Interviewer: The target is a condensation domain-containing protein from Mycobacterium marinum: VVLHLDGPLDTEALRAALDDLITRHETLRTRFSTTSEGIGYQDILTPNQANLSWHVVDARGWTPQHLHTAIDEATNYHFDLAAEIPIRATILHTAPHQHVLVLLIHRIAADGWSLGPLARDLDTAYTARLHGHPPAWVPLPVHY

The starting nanobody is: EVQLVESGGGLVQAGGSLRLSCVASGITDGLIYMAWYRQPPGNERDWVATILLGIADYADSVKGRFTVSRDNAKNTLYLQMNSLEPEDTATYYCWDEIREIWGQGTLVTVSS

A model of the two together, with the target as the first chain:
């Protein structure tokens, strides 16, 4: 799943919103490993243990071809699901108020039926962080 | 049930401006991932603009002339079209990417 947009972006608000999203959604802070026998297991990190792969690139003055190549490379990144959480953000700063965001979420963490809730939560969190406060989500009612 | 209804189309002279509206009904969580498409007479539907996170992206042919915005308090998506050219003549459609629904379209005719 790739979210790609071109326009003005508040990178501080976006970073905070992505951290909010990772805190709320356990699948975004889960590593997926296999035992030597090929049996899969999940390692759910706490929000404090989850380190978002956040890459900000100064792309000002790049040719369109160079920019296109960098976007393609970011889009085609191959996750090592045993070693990293299944979400990665690359931000290319193309002009003083222009950015390209490549937000990559591995399918194992976000199938097609969950895209709506993730997008809604990200929009809610980003909007809240733009106004200087955390999102006002209703906490998950019970973990069991 | 979610429905999208476009309005604001009409006849305008080249160089003129129009503002299109897309009103969504049956939603409670806002317009999150929305787009405008247009279908020129006798042609396929072409992408015009997308808005996500309140940030818009535009087709090269309209960049600098068109502006998309949203008002989530009114569940309305807007397309402000300036410096219109005859090649902008098309039926304009609102698209909700998450819910995968189209509006019915509004016709824009730009005369020379």
């Amino acid at each position: 799943v790739v979210l790609h947009l071109d326009g003005p972006l508040d990178t501080e608000a976006l970073r905070a919103a992505l951290d909010d999203l990772i805190t709320r959604h356990e699948t975004l802070r889960t590593r997926f490993s296999t035992t030597s026998e090929g049996i899969g297991y999940q390692d759910i990190l706490t929000p404090n243990q989850a380190n978002l792969s956040w890459h900000v690139v100064d792309a000002r003055g790049w040719t369109p071809q160079h920019l296109h190549t960098a976007i393609d490379e970011a889009t085609n990144y191959h996750f090592d699901l045993a070693a990293e959480i299944p979400i990665r953000a690359t931000i290319l700063h193309t002009a003083p108020h222009q950015h390209v965001l490549v937000l990559l979420i591995h399918r194992i963490a976000a199938d097609g039926w969950s895209l709506g809730p993730l997008a809604r939560d990200l929009d809610t969190a980003y909007t809240a962080r733009l106004h200087g406060h955390p999102p006002a989500w209703v906490p998950l009612p019970v973990h069991y | 049930e979610v429905q999208l209804v476009e309005s604001g189309g009409g006849l305008v002279q080249a160089g003129g401006s129009l503002r299109l509206s897309c009103v969504a009904s049956g939603i409670t969580d806002g317009l999150i991932y929305m787009a405008w498409y247009r279908q020129p007479p006798g042609n396929e539907r072409d992408w015009v603009a997308t808005i996500l996170l309140g940030i818009a992206d535009y087709a090269d042919s309209v960049k600098g002339r068109f502006t998309v915005s949203r008002d989530n308090a009114k569940n309305t998506l807007y397309l402000q079209m300036n410096s219109l050219e005859p090649e902008d003549t098309a039926t304009y459609y609102c698209w909700d990417e998450i819910r995968e629904i189209w509006g019915q379209g509004t016709l824009v005719t730009v005369s020379s």

Designer: All structures and binding effects discussed here are predicted by computer, and none is measured experimentally.

Interviewer: Numbering sequentially along each chain, what does L53Y in the binder's CDR2 do?

Designer: It ranks lower, so the starting design remains the baseline. Leu53 rests against Leu122, Asp123 and Tyr126 on a target helix, whereas the tyrosine variant cannot be placed reliably. Its larger, rigid ring may fit that surface poorly.

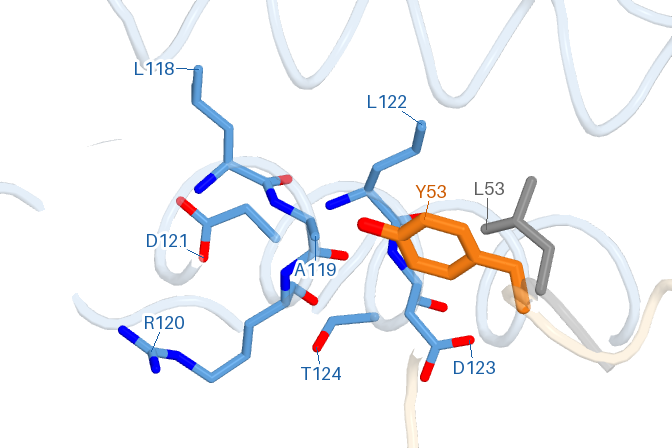
L53Y laid onto the earlier pose, with the old side chain gray, the new one orange and target residues, including Leu122 and Asp123, blue. The close-ups each come from a single predicted structure, whose polar contacts are dashed; the text goes by what most predictions agree on, which may be fewer bonds.

Interviewer: What about I98T in CDR3?

Designer: That variant ranks far lower. Ile98 only grazes the target's Gly116 and Ala119, yet with threonine no dependable binding arrangement emerges. Such light contacts do not explain so large a drop, though a hydroxyl may be unwelcome there.

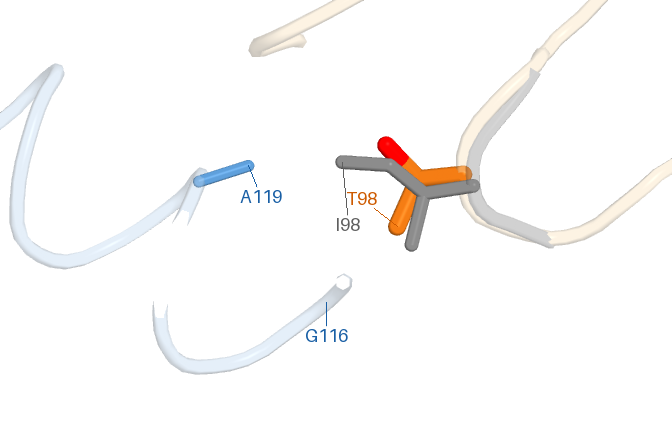
I98T on the earlier pose, beside target Gly116 and Ala119.

Interviewer: How do I32V in CDR1 and L53V and I55Y in CDR2 fare together?

Designer: They are far inferior by the score. In the baseline, Ile32 meets target Ala119, Arg120 and Asp123, Leu53 lies on the same helix, and Ile55 covers target Leu5 and the Gly7 to Leu9 loop. With two side chains shortened and one enlarged, the binder's placement becomes uncertain. No single substitution can be blamed.

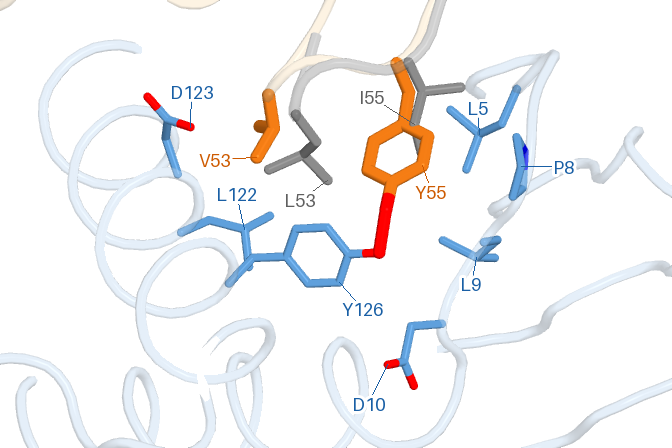
I55Y and L53V among target Leu5, Leu9, Leu122 and Tyr126.

Interviewer: And L52F in CDR2?

Designer: It ranks higher and becomes the baseline. Leu52 touches Leu3 and Leu5 on a target strand, while Phe52 keeps only Leu3. Nearby, binder Tyr33 gains target Val1, binder Asp57 gains target His4, and binder Ile55 trades target Gly7 for Tyr126. The broad aromatic ring plausibly suits this hydrophobic patch and lets its neighbours settle differently.

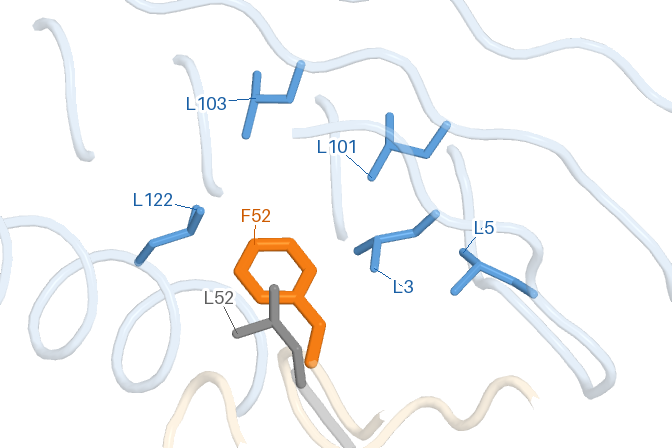
L52F with target Leu3, Leu5, Leu101, Leu103 and Leu122.

Interviewer: What happens with D29S, I55V and I98K, one in each CDR?

Designer: The combination is predicted to destabilize the complex greatly. Asp29 contacts target Gly116 and forms a salt bridge with Arg120, Ile55 sits against target Leu5 and Tyr126, and Ile98 now reaches target Leu115. The variant has no trustworthy pose. Removing the bridge, trimming a hydrophobic side chain and putting a charge beside leucine could each contribute.

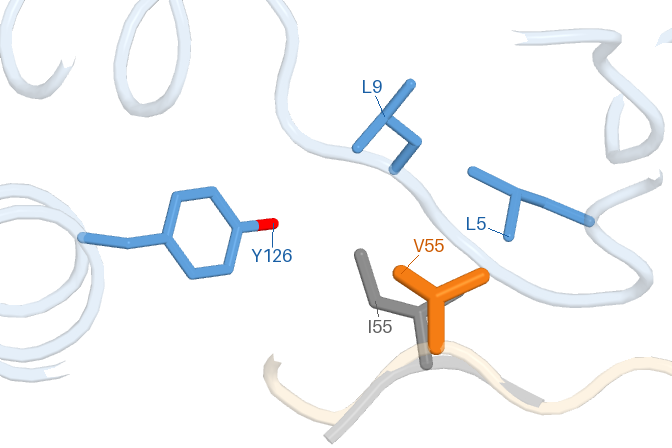
I55V on the earlier pose, near target Leu5, Leu9 and Tyr126.

Interviewer: How does Y33T in CDR1 compare?

Designer: It ranks far lower. Tyr33 lies across the target's Val1 and Leu3, and with threonine the prediction cannot settle on an interface. A short, branched side chain probably cannot cover those nonpolar strand residues as the ring does.

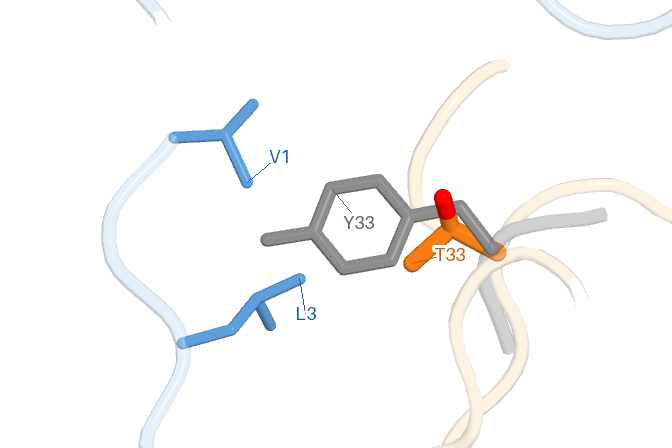
Y33T on the earlier pose, with target Val1 and Leu3.

Interviewer: What does D57A in CDR2 do?

Designer: The ranking is about level, so the baseline keeps Asp57. Aspartate touches target His4 and hydrogen-bonds to its backbone, while alanine only brushes His4, Leu5 and Asp6. Meanwhile, binder Phe52 gains target Leu101, and binder Tyr58 gains a backbone hydrogen bond to target Asp6. The gains may offset the loss.

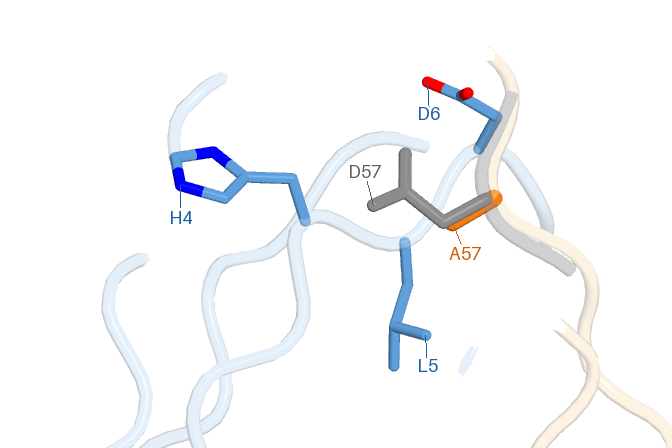
D57A alongside target His4, Leu5 and Asp6.

Interviewer: And I98N in CDR3?

Designer: By the score, it is much inferior. Isoleucine offers a hydrocarbon surface to target Leu115, and the asparagine variant has no reliable placement. An amide there would probably give up hydrogen bonds to water without replacing them, which also fits the result for polar threonine.

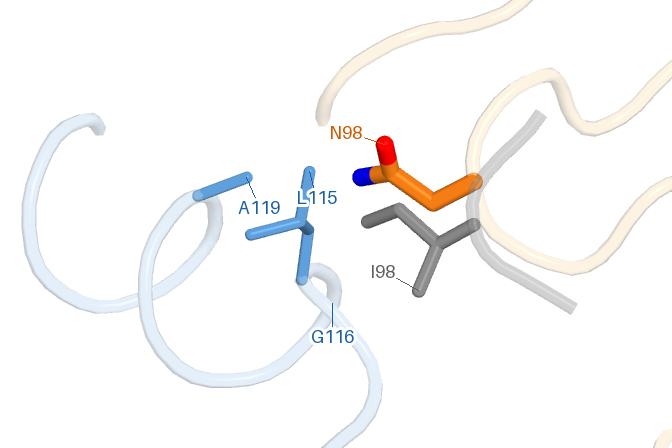
I98N near target Leu115, Gly116 and Ala119.

Interviewer: What comes of T28S and D29H in CDR1, with A56P in CDR2?

Designer: They rank about the same, and the baseline stands. Neither residue at position 28 holds a steady contact. His29 leans on target Arg120, giving up the salt bridge and the Gly116 contact. Ala56 skims the target, whereas Pro56 touches target Asp6 and makes a backbone-to-backbone hydrogen bond with it. Binder Phe52, Ile55 and Asn72 also pick up target Leu5, Gly7 and Asp123, respectively, so added contacts need not raise the ranking.

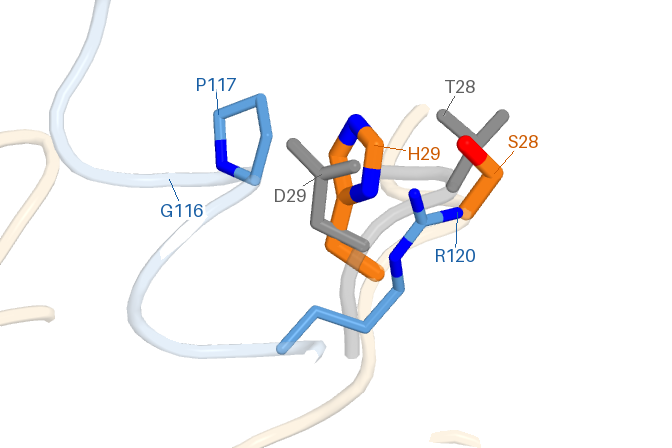
D29H and T28S with target Gly116, Pro117 and Arg120.

Interviewer: Where does I98A in CDR3 land?

Designer: It ranks lower. Alanine is probably too short to reach target Leu115 as isoleucine does, and the pose is uncertain. The drop is smaller than with threonine or asparagine, suggesting that polarity here costs more than lost bulk alone.

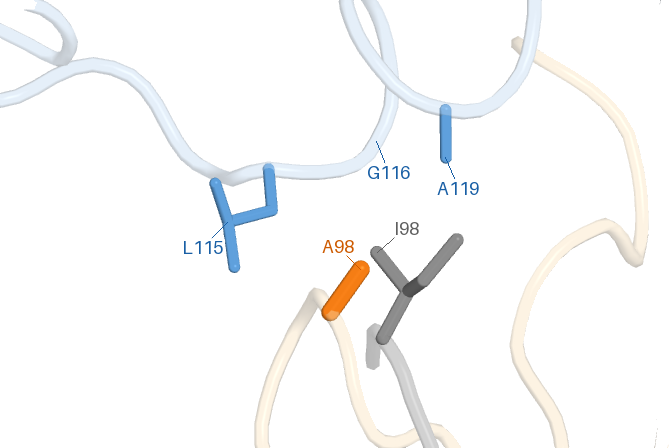
I98A beside target Leu115, Gly116 and Ala119.

Interviewer: What about F52S in CDR2?

Designer: It is predicted to destabilize the complex severely. Phe52 presses against target Leu3, and the serine variant yields no convincing interface. A small hydroxyl side chain likely leaves this leucine-rich surface poorly covered.

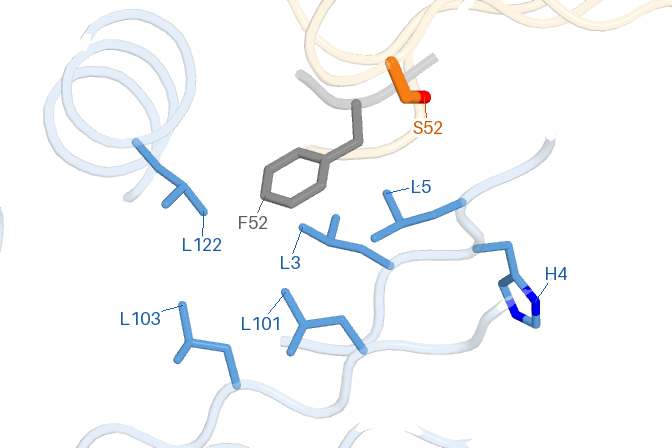
F52S among target Leu3, Leu5, Leu101 and Leu103.

Interviewer: How do D29H and I32A in CDR1 do with D57A in CDR2?

Designer: This variant is superior by the score, and all three enter the baseline. His29 contacts target Gly116 and Arg120 without the salt bridge. Ala32 keeps target Ala119 and Asp123 but releases Arg120, and Ala57 exchanges target His4 for Leu5. Binder Phe52 gains target Leu101, while binder Tyr58 and Asn72 gain hydrogen bonds to target Asp6 and Asp123, respectively. Smaller side chains may let the loops seat better, but D57A alone is neutral and the other substitutions are not isolated.

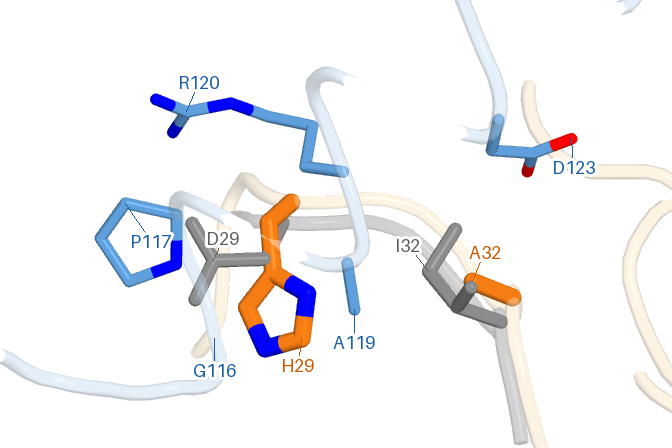
I32A and D29H with target Gly116, Ala119, Arg120 and Asp123.

Interviewer: And T28S by itself in CDR1?

Designer: The ranking hardly moves, so Thr28 stays. Threonine has no consistent target contact, and serine only just reaches target Arg120. Losing a methyl group seems to matter little at the rim of the interface.

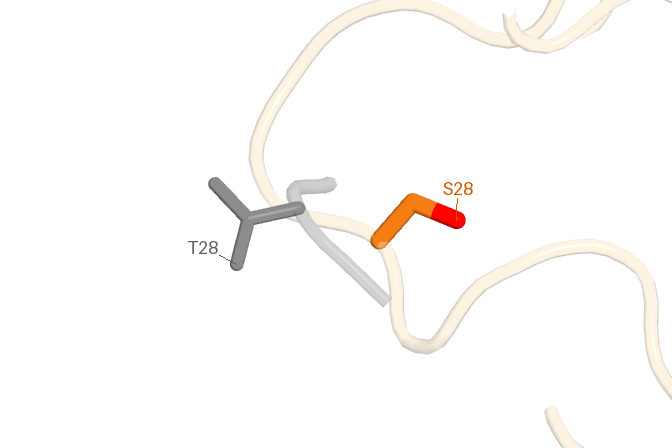
T28S with the old binder laid onto the new pose and no target residue close enough to draw.

Interviewer: What does Y58K in CDR2 do?

Designer: It is about equal by the score and is not carried forward. Tyr58 touches target Asp6 and makes a backbone hydrogen bond to it, while lysine makes no lasting contact despite its complementary charge. Those tyrosine contacts appear dispensable.

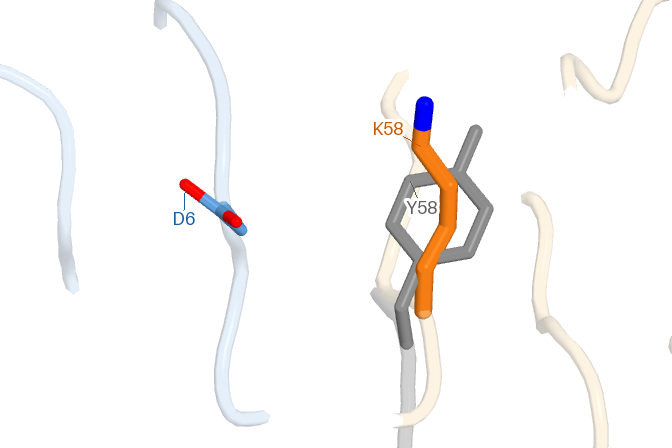
Y58K beside target Asp6.

Interviewer: How does F52S fare on the present baseline?

Designer: Again it ranks far lower. Ser52 still touches target Leu3 but loses Leu101. Binder Tyr33 leaves target Val1 and meets Ala119, hydrogen-bonding to its backbone, while binder Ala32 loses target Ala119 and binder Leu53 loses target Leu122. The phenyl ring thus seems both to cover the leucines and to keep its neighbours in position.

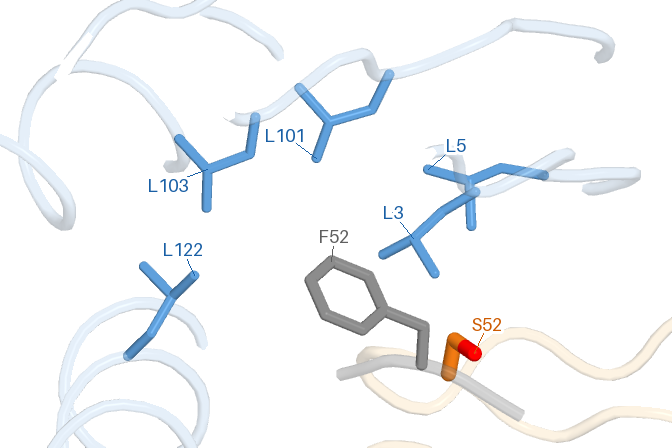
F52S with target Leu3, Leu101 and Leu122.

Interviewer: What about L53P in CDR2?

Designer: A large destabilization of the complex is predicted. Leucine fits against target Leu122, Asp123 and Tyr126, whereas proline leaves the binding geometry unresolved. It has less reach and may distort the loop. Together with the tyrosine result, this suggests that leucine's shape matters here.

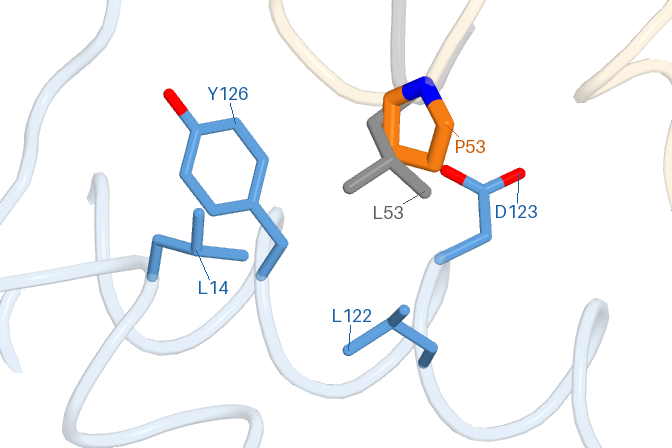
L53P on the earlier pose, near target Leu122, Asp123 and Tyr126.

Interviewer: And A56P by itself in CDR2?

Designer: It is predicted to stabilize the complex and joins the baseline. Alanine and proline make the same backbone-to-backbone hydrogen bond with target Asp6, so the contacts do not explain the gain. Proline may hold the loop in a suitable shape, although the earlier combination containing it shows no net benefit, so context may matter.

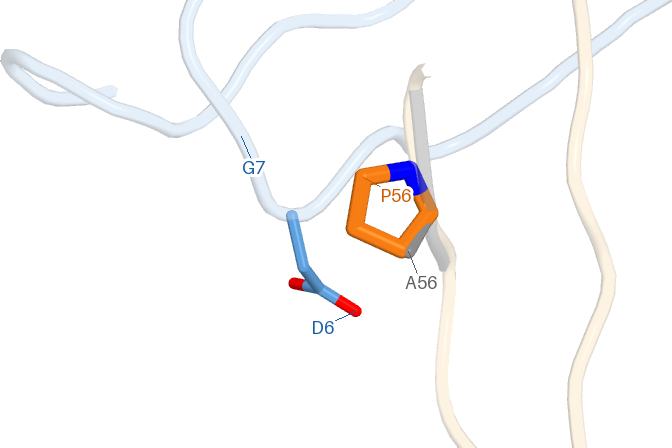
A56P next to target Asp6 and Gly7.

Interviewer: What happens with Y33N in CDR1?

Designer: It is far inferior by the score. Tyrosine covers target Val1 and Leu3, while asparagine keeps no stable contact. As with threonine, a small polar side chain seems unable to replace the aromatic surface.

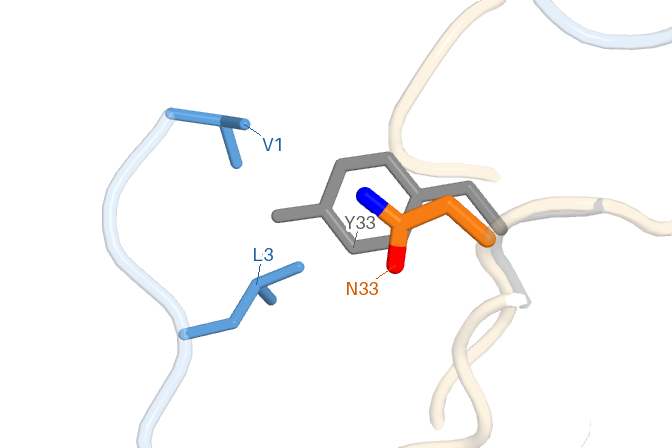
Y33N with target Val1 and Leu3.

Interviewer: Which design ranks highest overall?

Designer: The one carrying D29H, I32A, L52F, A56P and D57A. It ranks far higher than the start and has a confidently predicted interface. Its sequence is: EVQLVESGGGLVQAGGSLRLSCVASGITHGLAYMAWYRQPPGNERDWVATIFLGIPAYADSVKGRFTVSRDNAKNTLYLQMNSLEPEDTATYYCWDEIREIWGQGTLVTVSS

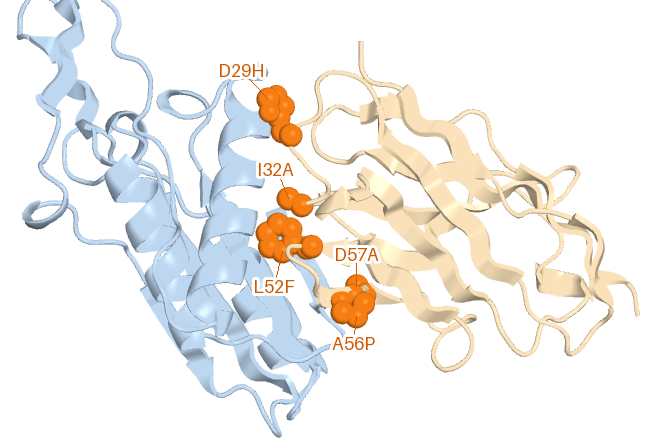
The final complex, with the target pale blue, the binder pale orange and side chains that differ from the start as orange spheres.

Interviewer: What does this target want from a binder?

Designer: The predictions favor hydrophobic coverage of its strands and helix. On the strands, that means aromatic rings: binder Tyr33 on target Val1 and Leu3, and binder Phe52 on target Leu3 and Leu101. On the helix, it means aliphatic side chains: binder Leu53 on target Leu122, Asp123 and Tyr126, and binder Ile98 on target Leu115 and Ala119. Binder Ile55 spans target Leu5, Gly7, Leu9 and Tyr126, though its contribution is never isolated.

Around that core, they favor Pro56, whose backbone pairs with target Asp6, and His29, Ala32 and Ala57 as a set. The framework adds modelled salt bridges from Lys63 to target Asp6 and from Arg70 to target Asp123, which also hydrogen-bonds with binder Asn72. Binder positions 28 and 58 tolerate the substitutions tried. The predictions argue against small polar residues at 33 and 52, tyrosine or proline at 53, and shorter or polar side chains at 98.